User: The target is a Nudix hydrolase domain-containing protein from Bacteria candidate phyla.

Target sequence: MEIMNTTILIIGVVKKDNQVLLRKKLPGAGPYKELWYLFGGKIELEKEAPEEIIQKTIKEQAGIDVKMTQRFGWDTEIKPNEQGVETFYLYLDTLCEYISGELKPGPGIFYLEWADIEKLREYKLNPPSKKLFRRIGYLKD

Starting minibinder: MRLVSKEEAEKEIEKFEPLSPNETVLKLPYVKKDKDGDFVRITIYLKFKNGKPSDWLVYYEKEEKKR

Predicted structure:
Amino acid sequence: MEIMNTTILIIGVVKKDNQVLLRKKLPGAGPYKELWYLFGGKIELEKEAPEEIIQKTIKEQAGIDVKMTQRFGWDTEIKPNEQGVETFYLYLDTLCEYISGELKPGPGIFYLEWADIEKLREYKLNPPSKKLFRRIGYLKD
Amino acid sequence: MRLVSKEEAEKEIEKFEPLSPNETVLKLPYVKKDKDGDFVRITIYLKFKNGKPSDWLVYYEKEEKKR
């Protein structure tokens, strides 16, 4: 029997040519340097495959059509959830190739930006995203 | 990934098994009730290669009615 709360997220690295798509959530900080994030969709227990989950999430949050084409490994984190409950987070990482459409920020999205992969070190990335980019070789430092 | 038949799921899982000593697979089974009260089994396979996270597979099966 599981004794720790668990959340499973499909994480999408959206790639177009030599760029990846990053997002900022609605503001919680000052005019400079908020953390940049990737896209993540929660696995629900029924009806949707991981590729369906992440493709739908990216359409909703960024307005574009993508296709999940590759799995990029995984990562974990233990931290309190929004209710303060110690939670095991499992990140299932994917590559999502851009297909079509113009960027349109969805609910909860303050800003969207195509970031050159070679300039990722100029972005203040949230810790799981930084680890992912290092693991797949996009972030060299 | 959602697989449509038991046979397909078993084949994908077999292909996912370690092929060499530098690969390891961890199996994480979860059983929960859905909104209709039926048991749903989600199994997540996590692969390590050379000690690093390399791949994953999600297998989902809603248990058919048992009397």

Reply: All structures and binding outcomes here are computed predictions, not measurements.

User: Binder I42 rests on target L45. Binder K47 and D55 make backbone hydrogen bonds to target W74, and D55 forms a salt bridge with target R71. Does I42M/K47V/D55Y give stronger binding than the start?

Reply: No, predicted binding weakens. M42 reaches target I43 and L45, and V47 keeps the backbone bond, but Y55 only grazes target G73 and W74. Losing the aspartate's interactions may be the main cost.

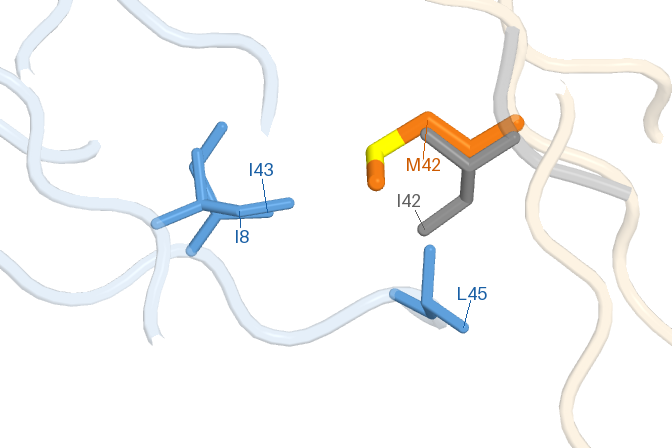
I42M beside target I8, I43 and L45, with the old side chain gray, the new one orange and target residues blue. Throughout, dashed lines are the polar contacts of just the one model drawn; the text counts only contacts that most of the models share.

User: Binder K33 brushes target L45, while K27 and K52 have no steady contact. Does K27R/K33E/K52E help, hurt or make no difference?

Reply: It is predicted to be neutral, so the start stays. Binder R27 remains free, while E33 and E52 skim target L45 and R135 respectively, probably too lightly for charge to matter.

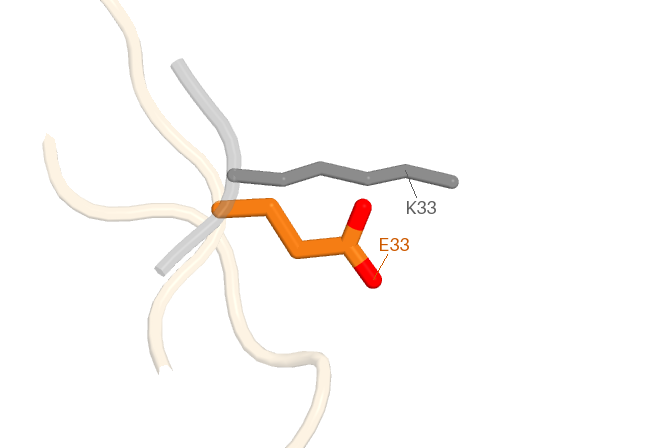
K33E, with no target residue near enough to draw.

User: Binder L46 sits against target W74 and L90, and D55 bonds to target R71 and W74. Is binding worse or better with L46A/D55E?

Reply: Far worse in the prediction, and the mutant cannot be placed reliably. Alanine probably leaves a hydrophobic gap, and glutamate, though still negative, may be too long to fit.

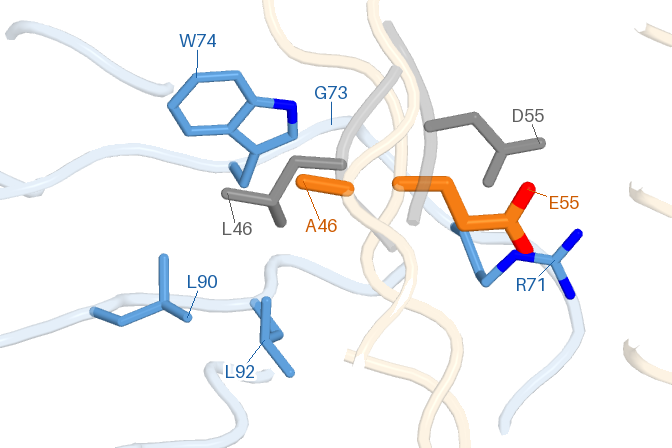
L46A/D55E laid onto the earlier pose, with target R71, G73, W74, L90 and L92.

User: Binder L28 grazes target L90, and binder K47 bonds to target W74. What is the expected outcome of L28D/K47M?

Reply: Binding is likely impaired. M47 keeps the backbone bond, D28 has no steady contact, and binder D55 settles against target R71 while Y30 leaves target T6. A carboxylate near hydrophobic target L90 may be unfavorable.

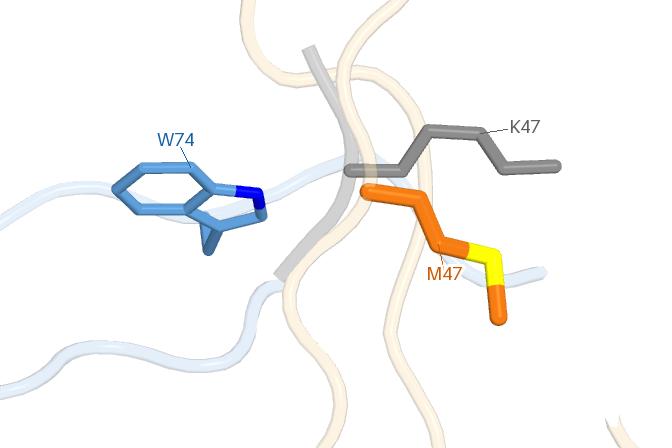
K47M beside target W74.

User: Binder V58 lies against target I43 and P50, and Y60 brushes target E46 and K47. Does V58N/Y60L strengthen or weaken the complex?

Reply: It greatly weakens the modelled complex. N58 only skims target P50, and L60 target L45. New contacts from binder M1 to target I43 and K47, and binder W56 to target I10, do not compensate. Polar asparagine probably suits this hydrophobic patch poorly, though Y60L may contribute.

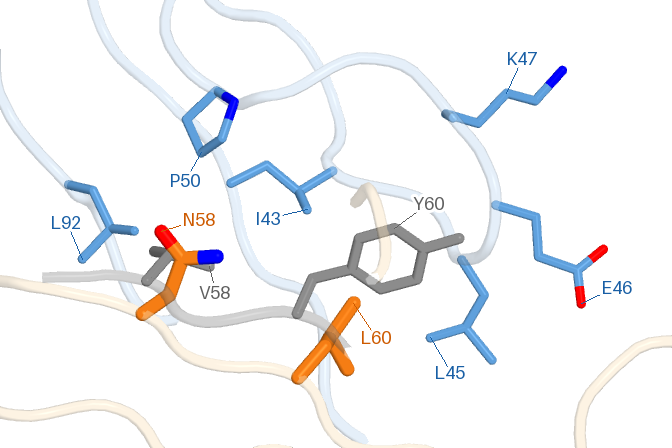
V58N/Y60L among target I43, L45, E46, K47, P50 and L92.

User: Binder R2 touches target A49 and bonds to the backbone of target K47, while P53 rests on target W74. Does R2Q/P53E bring stronger binding?

Reply: No, predicted binding roughly matches the start. Q2 only grazes target A49, E51 and E52, while E53 still covers target W74. The arginine's bond appears dispensable.

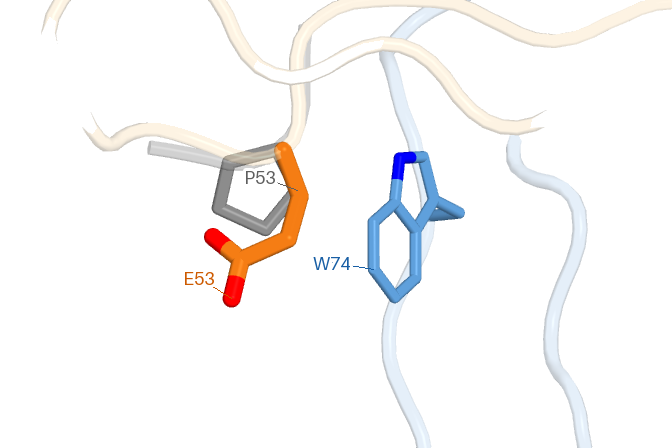
P53E beside target W74.

User: Binder Y30 contacts target T6 and I8, and K33 brushes target L45. How does Y30L/K33P rate: helpful, harmful or neutral?

Reply: Neutral, by prediction. L30 just reaches target I8, P33 has no steady contact, and binder V40 meets target E46. The tyrosine's contacts seem minor or replaceable.

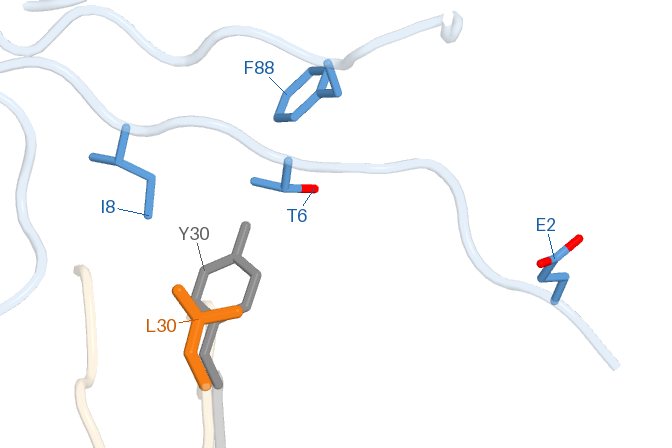
Y30L with target E2, T6, I8 and F88.

User: Binder P18, T24 and K52 have no steady target contact. Is binding worse or better with P18A/T24E/K52E?

Reply: Predicted binding is better, and this mutant becomes the best design so far. None of the new residues steadily touches the target either, so their contacts do not explain the gain.

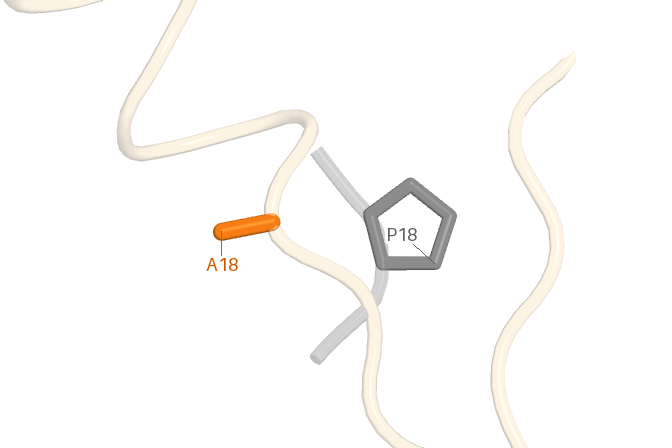
P18A, with the old binder laid onto the new pose and no target residue near enough to draw.

User: In that design, binder F16 and L57 graze target R71, and I42 grazes target I43. What is expected from adding F16W/I42L/L57K?

Reply: Likely weaker binding. W16 has no steady contact, K57 still skims target R71, and L42 meets target L45. Binder I44 loses target L92 and V58 loses target I43, so leucine's different branching may disturb neighboring packing.

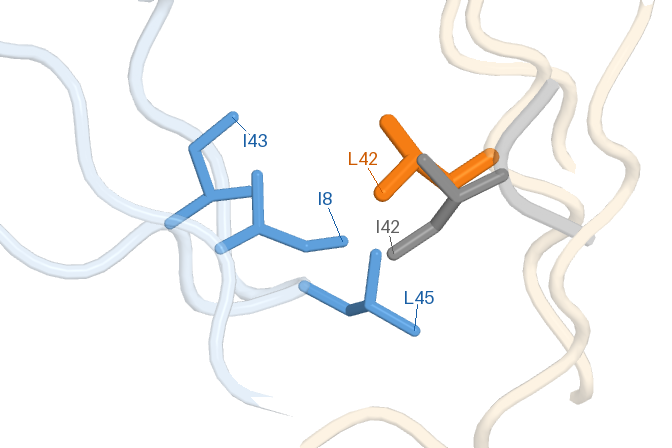
I42L with target I8, I43 and L45.

User: Binder F48 leans on target W74, while Y59 has no steady contact. Does F48L/Y59V strengthen or weaken the complex?

Reply: Neither, in the prediction, so it is not kept. L48 still meets target W74 and V59 stays free, although binder V58 loses target I43. An aromatic ring seems unnecessary at position 48.

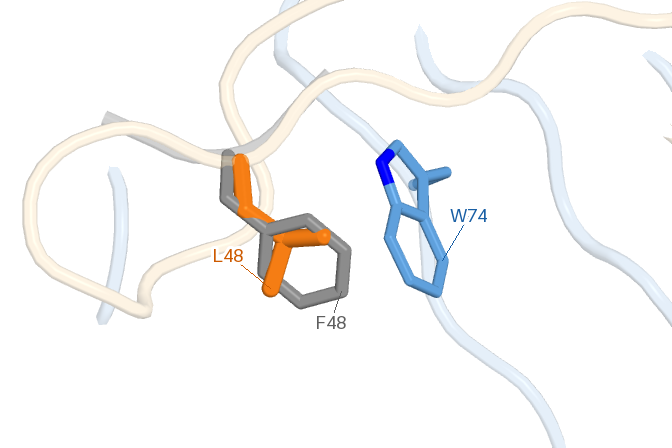
F48L beside target W74.

User: Binder I44 nestles among target I8, L90 and L92, and D55 bonds to target R71 and W74. Does I44L/D55F bind more strongly than the best design so far?

Reply: No, predicted binding is far weaker, with no dependable placement. Phenylalanine cannot form the salt bridge, and leucine may fit the hydrophobic patch less well. Their effects cannot be separated.

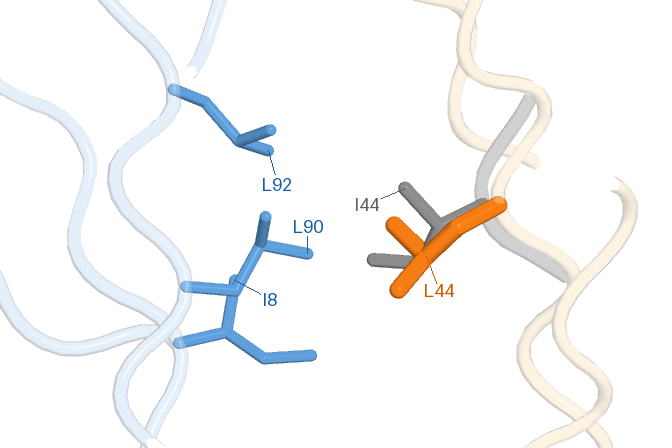
I44L with target I8, L90 and L92.

User: Binder L46 contacts target W74 and L90, and Y60 now rests on target I43. Is L46E/Y60R helpful, harmful or neutral?

Reply: Very harmful to predicted binding, leaving the binder's position uncertain. Both substitutions put charges where hydrophobic target residues were covered, and burying an unpaired charge is probably costly.

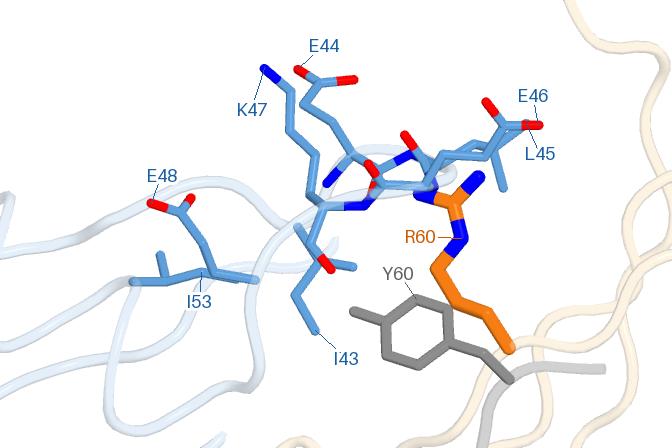
Y60R laid onto the earlier pose, with target I43 through E48 and I53.

User: Binder R2 now has a backbone hydrogen bond to target E51 and a salt bridge with target E52, while P29 has no steady contact. Is binding worse or better with R2G/P29S?

Reply: Better, as modelled, making this the best design so far. G2 only brushes target A49 and E52, and S29 stays free. Binder L3 gains target L45, K32 gains target E46, and E12 forms a salt bridge with target R71. Binder Y30 and I44 lose target I8, and I44 also loses target L92. Adding glycine and removing proline may let the backbone settle more favorably.

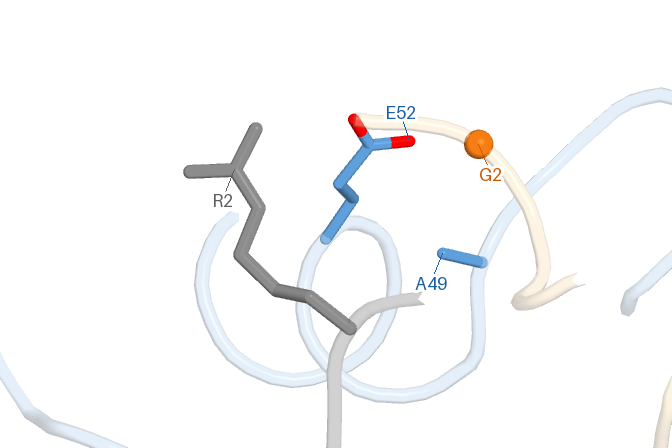
R2G near target A49 and E52, with the old binder laid onto the new pose.

User: Binder L3 lies on target L45 and P50. Binder P53 contacts target W74 and R135, with a backbone bond to the latter. What is the expected outcome of L3F/P53A?

Reply: Likely impaired binding, with a shifted pose. F3 merely skims target A49 and P50, and A53 keeps only target W74. Binder V4, Y30 and V40 gain contacts, but K32 and K35 lose target E46 and K47 respectively. Phenylalanine may be too bulky for leucine's place.

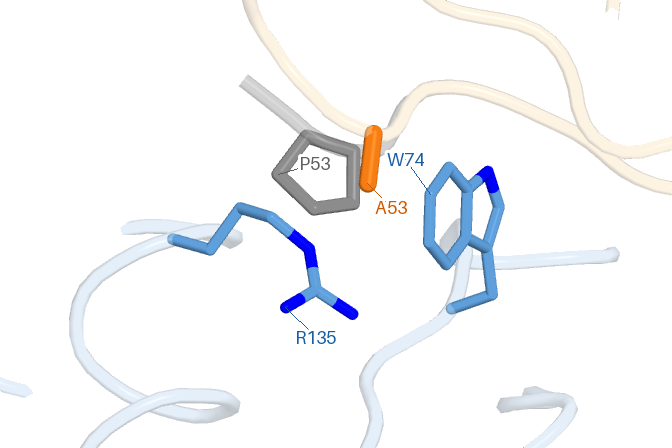
P53A with target W74 and R135.

User: Binder M1 has no steady contact, I44 touches target L45 and L90, and V58 touches target L45 and P50. Does M1A/I44A/V58I strengthen or weaken the complex?

Reply: It weakens the predicted complex, and the binder shifts. A1 brushes target P50 and E51, and I58 reaches target I8, I43, P50 and L92, but A44 hardly meets target L90. Binder L28 and Y30 gain contacts, while those gained with R2G/P29S disappear. Lost bulk at position 44 may outweigh the added packing.

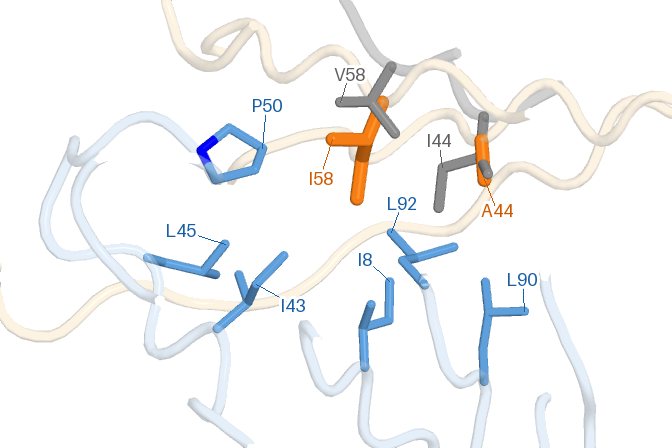
I44A/V58I among target I8, I43, L45, P50, L90 and L92.

User: Binder L28 has no steady contact, and I42 sits against target L45 and E46. Does L28M/I42R bring stronger binding?

Reply: No, predicted binding weakens. M28 grazes target L90, R42 bonds to the backbone of target E44, and binder V4 gains target A49. However, binder L3 and K32 lose target L45 and E46, and K35 loses its bond to target K47. The long, charged arginine may unsettle packing along this target loop.

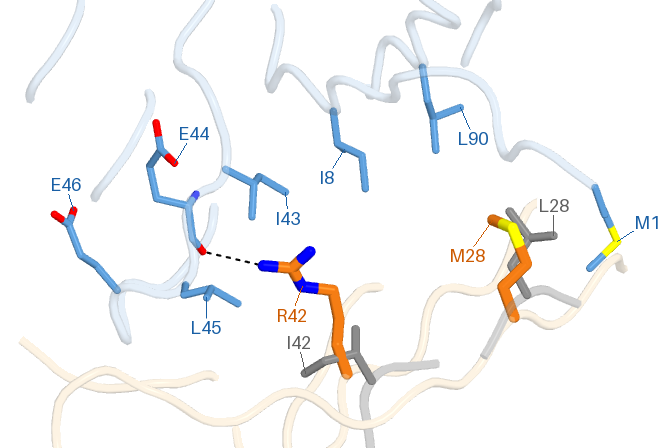
L28M/I42R with target M1, I8, I43 through E46, and L90.

User: Which design is best overall, and what does this target want from a binder?

Reply: The best carries R2G/P18A/T24E/P29S/K52E and is predicted to bind far better than the start.

Final sequence: MGLVSKEEAEKEIEKFEALSPNEEVLKLSYVKKDKDGDFVRITIYLKFKNGEPSDWLVYYEKEEKKR

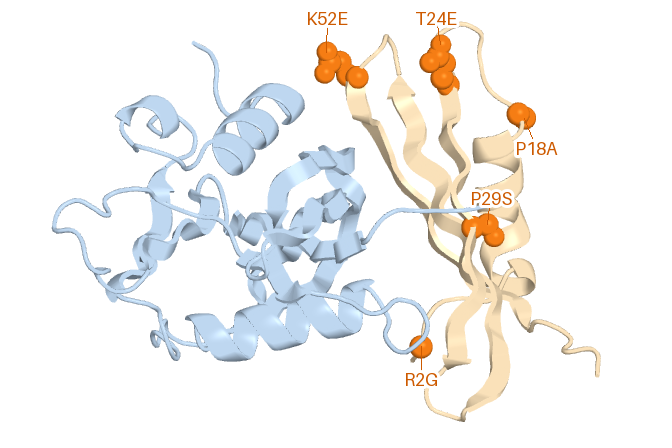
The final complex, with the target pale blue, the binder pale orange and side chains that differ from the start as orange spheres.

The gains come from substitutions with little direct target contact, so they probably act indirectly. Since every mutant combines substitutions, preferences at single positions are inferences.

The predictions favor a hydrophobic binder face: leucine at 46 against target W74 and L90, and medium-sized aliphatic side chains at 3, 42, 44 and 58 around target L45, P50 and L90. Binder W56, never substituted, spans target P50, M68, R71, G73, W74, L92 and T94. They also favor aspartate at 55, which joins binder E12 in pairing with target R71. Around target W74, binder position 47 bonds through its backbone, while 48 appears to accept phenylalanine or leucine, and 53 proline or glutamate.

The predictions argue against replacing binder D55, shrinking 44 or 46, enlarging 3, or putting polar or charged side chains at 42, 46 or 58. Even mutants with conservative swaps at 42 or 44 fare worse, so shape probably matters alongside hydrophobicity.